# Editing a minibinder against a Clostridium scindens gp53-like protein

The target was the gp53-like domain-containing protein from Clostridium scindens.

Target sequence: MIQTETGKFILPNGLKIFWGKGKTPKTTDPAAVYSAYVTFPETFSNGDYFFTCTEFIGTGETQKWDKVFNYYSHSNSGTYVGCTYPEKTFYWLAIGY

Starting binder: MSSMEERREEKRAEMFEALKKLFRKALENGDLRELQEAAEKFMQAGGEEFMEILVEALEEVMS

Predicted complex (target, then binder):
């Protein structure tokens, strides 16, 4: 098991690479989406970092079109990942300075 | 080995080599655009496998 819930790698030139897994909550906030906050292991120098995430939509017989693909309230120490479904595991990656 | 297994191993090896090159380039000159584009593509193609290969590539570049 080489992957942990949250990991980091800092290159000698200062580039930071963070990754991990998250899970959307059981209930929504007022925003009507299931939002999970991702806290980075360290703070980026500014908000100009790259972020992406993905989620395997269930192993059920019918695939849903809704996907984990956006983040809200972008900050240099974390971001929200939103999904239209509760309790979905997602993988995420952040790269920046 | 079946041709499906061979193709899967080839794709894994391609991803590993590409990530090593891109990390080395980012280390040399801070060029993040290609790394970001590749990371997006690989993440969407298979996030769990990509995360495993990402860690392996970083460990090799930093060894």

Every structure and effect described here came from a computer prediction, and none was measured.

Design 1. Q36→L/M43→K/L58→F was applied to the starting binder. On its second helix, Q36 lay against target F50, and M43 against target T52, T54, Y91, W92 and L93; on its third, L58 met target F9 and I17. Per the model, these edits probably lowered affinity sharply. The binder could no longer be placed reliably. Burying a charged lysine in a largely nonpolar patch was a plausible cause, though the edits were not separated.

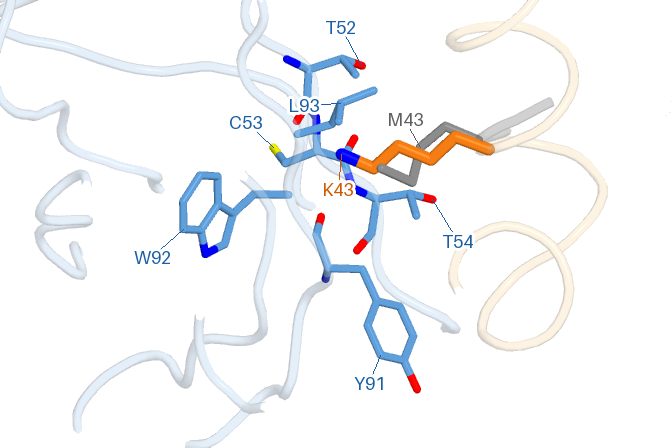
M43→K overlaid on the earlier pose, with the old side chain gray, the new one orange, and target residues including T52, Y91 and W92 blue. The close-ups each come from a single predicted structure, whose polar contacts are dashed; the text goes by what most predictions agree on, which may be fewer bonds.

Design 2. L32→I/M51→R changed a binder loop residue that touched target L15 and Y97, and a third-helix residue resting on target W19. When the pair was modeled, the complex was essentially unaffected, so the starting binder remained the current lead. Both new side chains kept the same partners. Arginine's long aliphatic stem may have stood in for methionine against the tryptophan ring.

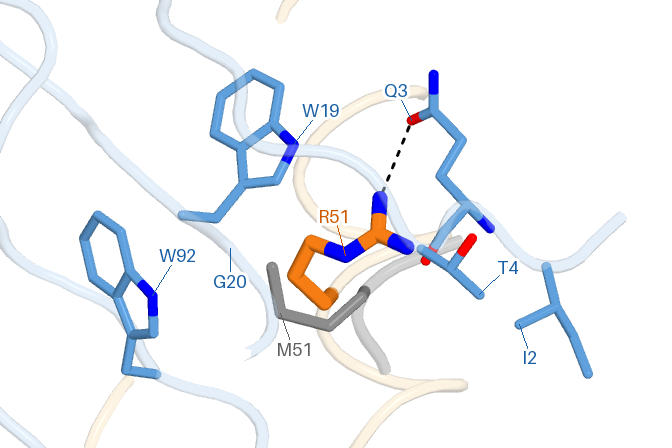
M51→R near target I2, Q3, W19 and W92.

Design 3. L27→H/L35→F/L58→F replaced a leucine on each binder helix. L27 had touched target L11, P12 and N13, L35 target I95, and L58 target F9 and I17. In this variant, the predicted interaction was greatly weakened. No dependable bound arrangement emerged, so the new contacts were unknown. The rigid rings may have fitted poorly into spaces that had held leucines.

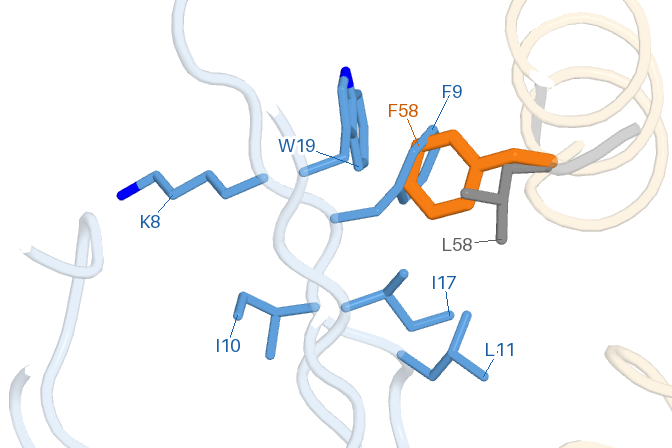
L58→F overlaid on the earlier pose, beside target F9, L11, I17 and W19.

Design 4. L32→I/M43→F/M51→I altered the binder's contacts with target L15 and Y97, the target patch around Y91 and W92, and target W19, respectively. On this prediction, the edits would make binding stronger, and the design became the current lead. The isoleucines kept their predecessors' partners, while binder F43 covered the methionine's patch and added target C53. Binder G30 gained a backbone hydrogen bond to target Y97, and binder Q36 bonded to the backbone of target I95, although binder E40 lost its hydrogen bond to target T52. Both new bonds had appeared without benefit in design 2, making broader packing by the phenyl ring an attractive but unproven explanation.

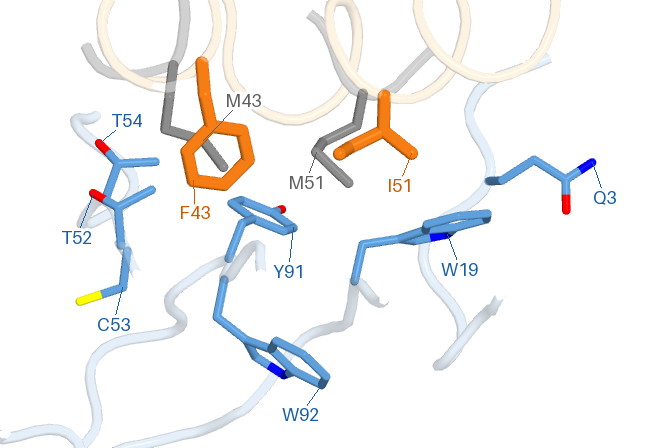
M43→F/M51→I among target W19, T52, C53, T54, Y91 and W92.

Design 5. L58→F was made alone, where the current lead's leucine nestled against target F9, L11 and I17. The mutant was expected to bind less avidly than the current lead. The phenylalanine still reached target F9 and L11 but lost I17, and binder M62 came away from target F9. Hydrophobicity alone seemed insufficient here, with leucine's branched shape probably fitting better than a flat ring.

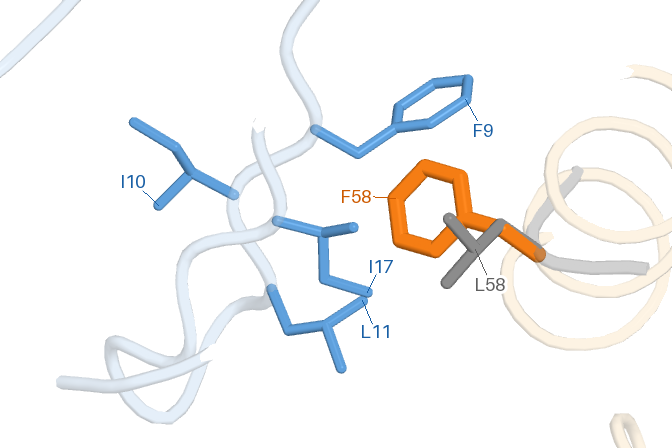
L58→F beside target F9, I10, L11 and I17.

Design 6. I51→T/E52→D/E59→D edited the binder's third helix, where I51 rested on target W19, E52 grazed target M1 and I2, and E59 grazed target F9. The predicted outcome was no appreciable change in affinity, and the edits were not kept. Binder T51 stayed on target W19, now joined by binder L54, while neither aspartate made firm contact. Threonine, branched like isoleucine, apparently preserved enough packing.

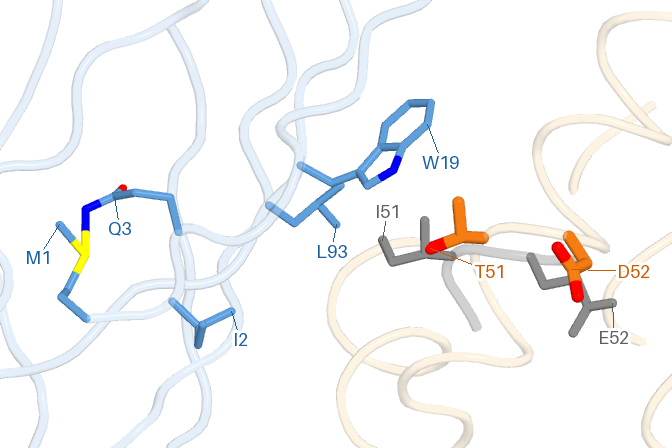
I51→T/E52→D near target M1, I2, Q3 and W19.

Design 7. M4→A shortened a side chain early in the binder's first helix that had no lasting contact with the target. Per the model, it probably did not alter affinity, and the current lead stood. The alanine was also out of reach, which likely explained the indifference.

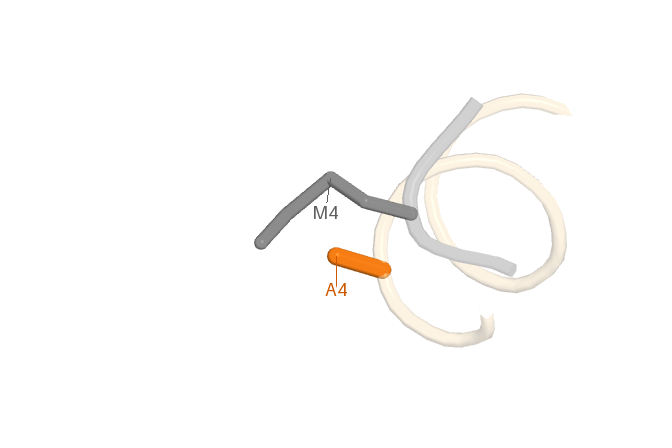
M4→A, with no target residue near enough to draw.

Design 8. E49→F put an aromatic ring at a third-helix binder position that had not engaged the target. When it was modeled, the complex was about as stable as before, and the edit was dropped. The ring found no steady partner, and binder L58 slipped off target L11. Added hydrophobic surface seemed to offer little without something to cover.

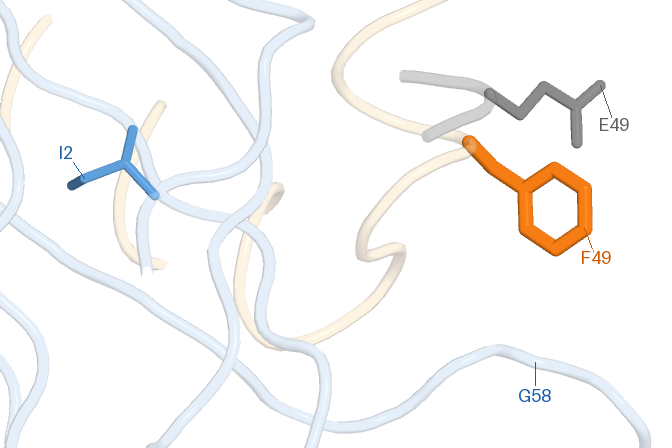
E49→F with target I2 and G58.

Design 9. Q36→I/A39→S changed the binder's second helix. Q36 had touched target F50 and I95 and hydrogen-bonded to the latter's backbone, while A39 only brushed target L93 and I95. In this variant, the computed interaction was strengthened, and both edits passed into the current lead. Binder I36 retained only target F50, and binder S39 remained a marginal contact. Isoleucine may have suited the aromatic neighbor better than a polar amide did, but the contacts did not explain the gain.

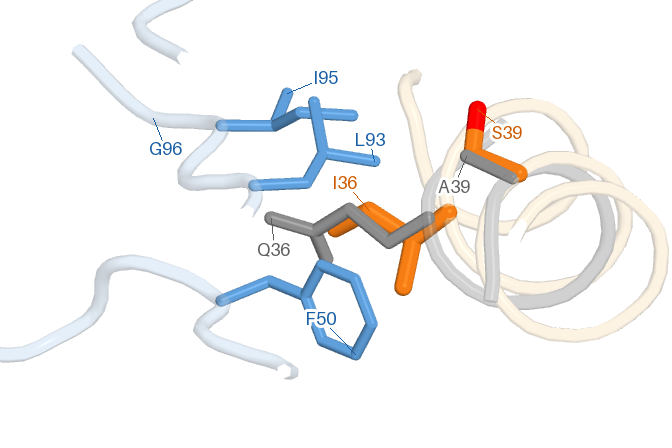
Q36→I/A39→S beside target F50, L93, I95 and G96.

Design 10. S39→G/I51→L removed the binder side chain that skimmed target L93 and I95, and reshaped the one on target W19. On this prediction, the pair would make binding weaker. Binder G39 grazed only target L93, while binder L51 still lay on target W19. With contacts so similar the cause was unclear, although glycine's flexibility could have loosened the second helix.

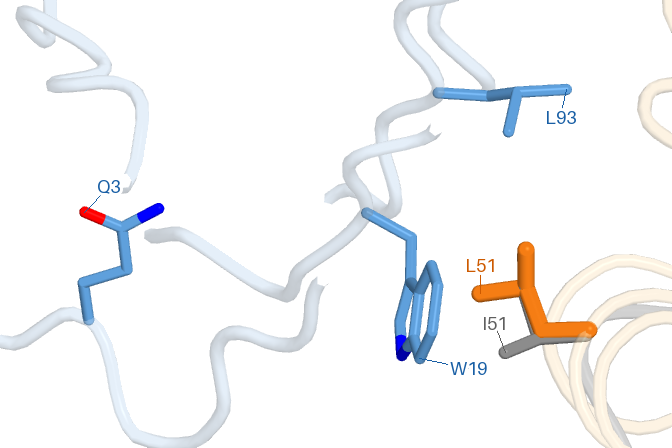
I51→L near target Q3, W19 and L93.

Design 11. L27→F/L35→I/L58→N replaced binder leucines that respectively met target L11 and P12, brushed target L15 and I95, and met target F9 and I17. The mutant was expected to bind far less avidly than the current lead. Binder F27 kept the same partners, but I35 had no steady contact and N58 lost target I17. The backbone hydrogen bonds from binder A26 to target N13 and binder G30 to target Y97 also vanished. A polar amide on a hydrophobic surface probably contributed, along with the poorer anchoring around the loop.

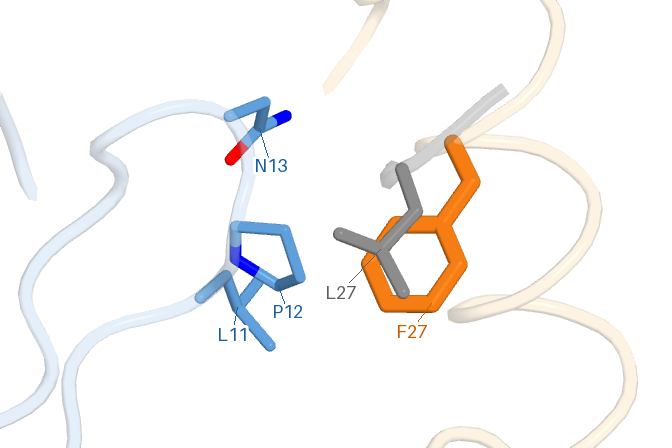
L27→F beside target L11, P12 and N13.

Design 12. I36→A/F43→L/I51→R changed the binder residues on target F50, on the patch formed by target T52, C53, T54, Y91, W92 and L93, and on target W19. The predicted outcome was a large loss of affinity. Binder A36 still touched target F50, but binder L43 gave up target T52, C53 and L93, and binder Q44 lost its hydrogen bonds to target T52 and C53. Binder R51 left target W19 for Y91, forming a salt bridge with target E5 close to the like-charged target K21. The new ion pair apparently could not repay the lost packing.

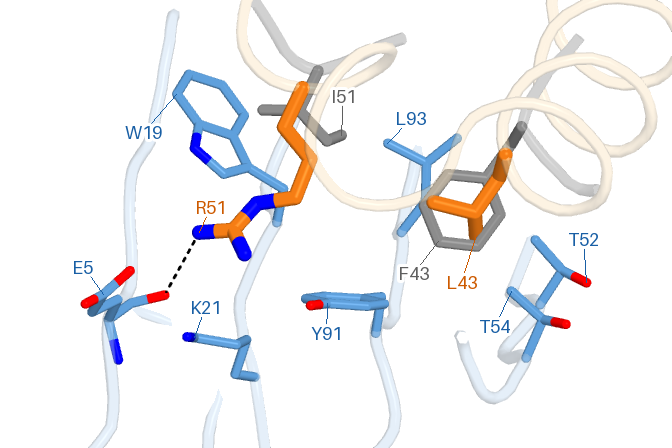
F43→L/I51→R among target E5, W19, K21, T54 and Y91.

Design 13. L27→F/F43→H/L58→K edited the binder where it covered target L11 and P12, the patch around target Y91, and target F9 and I17. Per the model, the combination probably lowered affinity steeply. Binder H43 reached everything the phenylalanine had, but binder F27 lost target L11, binder K58 lost target I17, and binder Q44 no longer bonded to the backbone of target C53. Histidine and lysine are costlier to remove from water than the residues they replaced, so even the retained contacts may have been worth less.

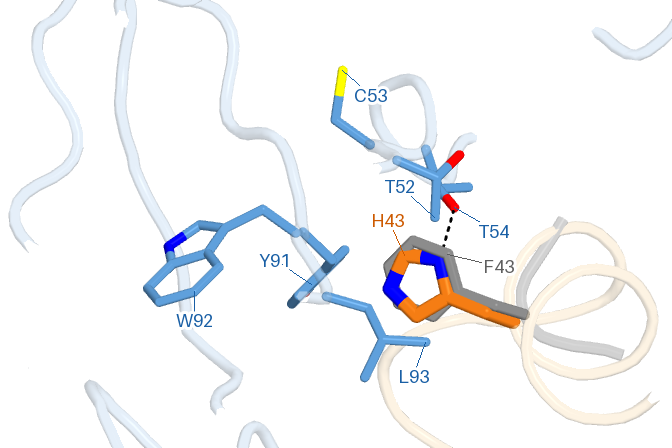
F43→H against target T52, C53, T54, Y91, W92 and L93.

Design 14. F43→Y/L58→I added a hydroxyl to the binder ring in the target's Y91 patch, and moved the branch point of the side chain on target F9 and I17. When the pair was modeled, the complex was severely destabilized. There was no trustworthy placement from which to read contacts. Either the hydroxyl lacked room and a partner, or isoleucine fitted badly, or perhaps both; at least one conservative-looking edit appeared costly.

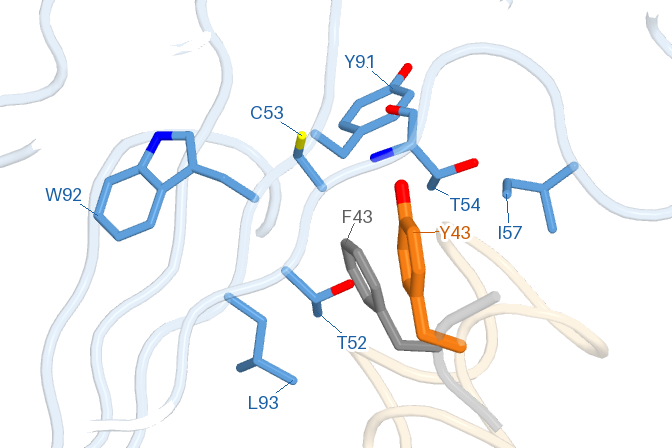
F43→Y overlaid on the earlier pose, near target T52, T54, I57, Y91 and W92.

Design 15. I32→T/I51→G exchanged the binder's loop isoleucine on target L15 and Y97 and its helical isoleucine on target W19. In this variant, the modeled interaction was much weakened. Binder T32 held target L15 but lost Y97, and binder G51 hardly reached target W19. Both sites shed nonpolar surface, a likely cause, and glycine may also have unsettled the third helix.

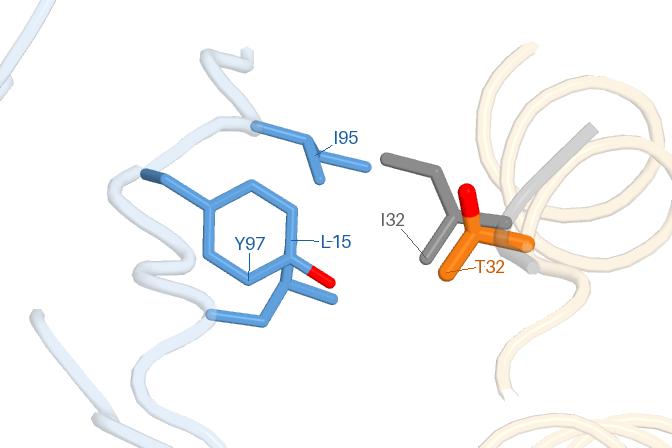
I32→T beside target L15, I95 and Y97.

Design 16. L27→F/F43→K enlarged the binder residue on target L11 and P12 and put a charge where the phenyl ring had covered the target's Y91 patch. On this prediction, the edits would make binding far weaker. As in design 1, which also had lysine at binder position 43, no convincing complex formed. This suggested that the patch rejected a buried charge, although lysine was never tried alone.

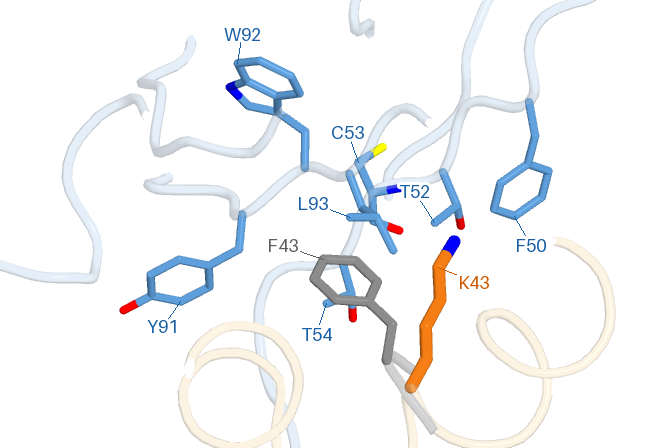
F43→K overlaid on the earlier pose, among target F50, T52, Y91, W92 and L93.

Design 17. G47→P replaced a glycine at the start of the binder's third helix that had no regular target partner. The mutant was expected to bind more avidly than the current lead, and took its place. The proline settled against target T54 and Y91, while binder F50 gained contact with target L93 and binder L54 with target W19. Proline is often comfortable in a helix's first turn, and here it probably both stiffened the backbone and supplied new nonpolar contact.

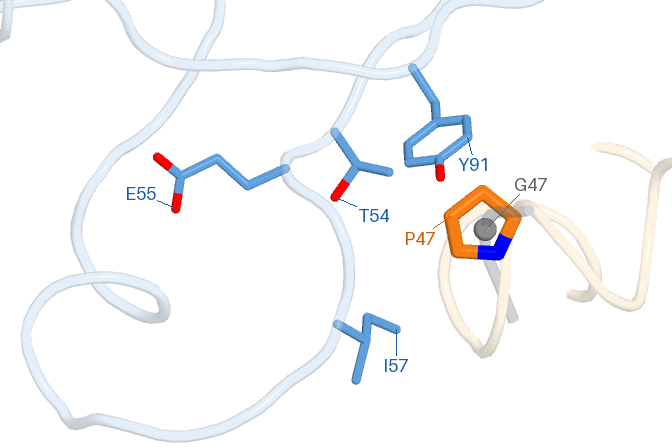
G47→P beside target T54, E55, I57 and Y91.

Design 18. E14→K reversed a charge on the binder's first helix, at a position with no persistent target contact. The predicted outcome was essentially unchanged affinity, and the current lead was retained. The lysine found no partner either, and was presumably too distant for its charge to matter.

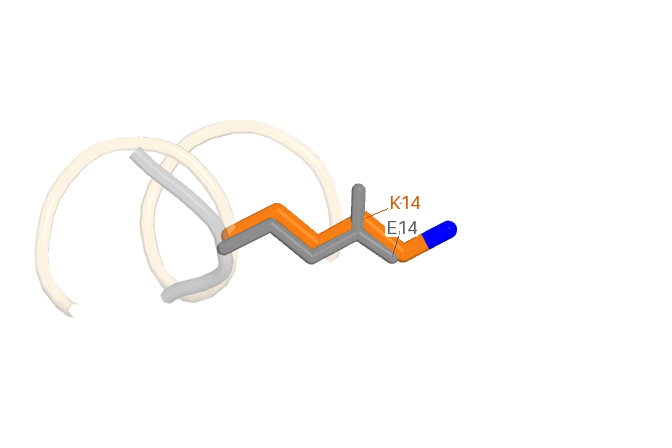
E14→K, with no target residue close enough to show.

The best binder overall was design 17, which carried L32→I/Q36→I/A39→S/M43→F/G47→P/M51→I. It was predicted to bind far better than the starting binder, through a confidently modeled interface.

Final binder: MSSMEERREEKRAEMFEALKKLFRKALENGDIRELIEASEKFFQAGPEEFIEILVEALEEVMS

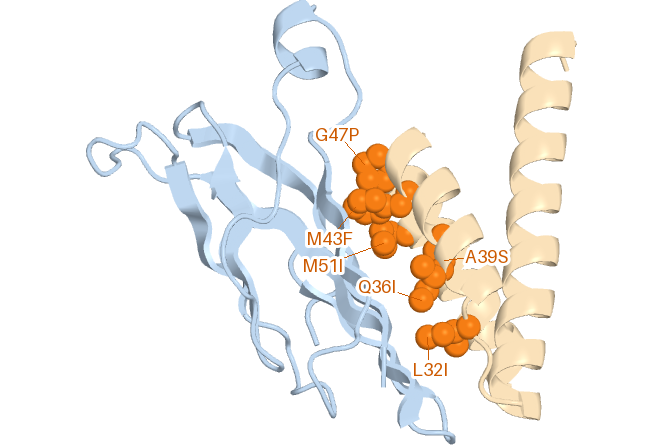
The final complex, with the target pale blue, the binder pale orange, and side chains that differ from the start as orange spheres.

The predictions favored closely fitted nonpolar side chains laid across the target's strands. At binder position 43 they favored phenylalanine, spanning target T52 to T54 and Y91 to L93, with proline at 47 extending that cover. Proline was the only improvement isolated as a single edit. Leucine suited binder position 58, against target F9, L11 and I17, and position 27, against target L11 and P12; every design that replaced either fared worse. Isoleucine served at binder position 32, on target L15 and Y97, and at 36, on target F50, where it arrived together with serine at 39. Binder position 51 appeared more forgiving, with the best design using isoleucine on target W19. Around this packing, hydrogen bonds joined the binder backbone at A26 and G30 to target N13 and Y97, binder Q44 to target T52, C53 and T54, and binder E48 to target Y91.

The predictions argued against phenylalanine at binder position 58. Less directly, since the edits came in combinations, they also disfavored polar or charged residues there, lysine, histidine, tyrosine or leucine at 43, rings at 27, threonine at 32, and glycine at 39 or 51. Edits at binder positions that did not reach the target, such as 4, 14 and 49, brought no predicted benefit.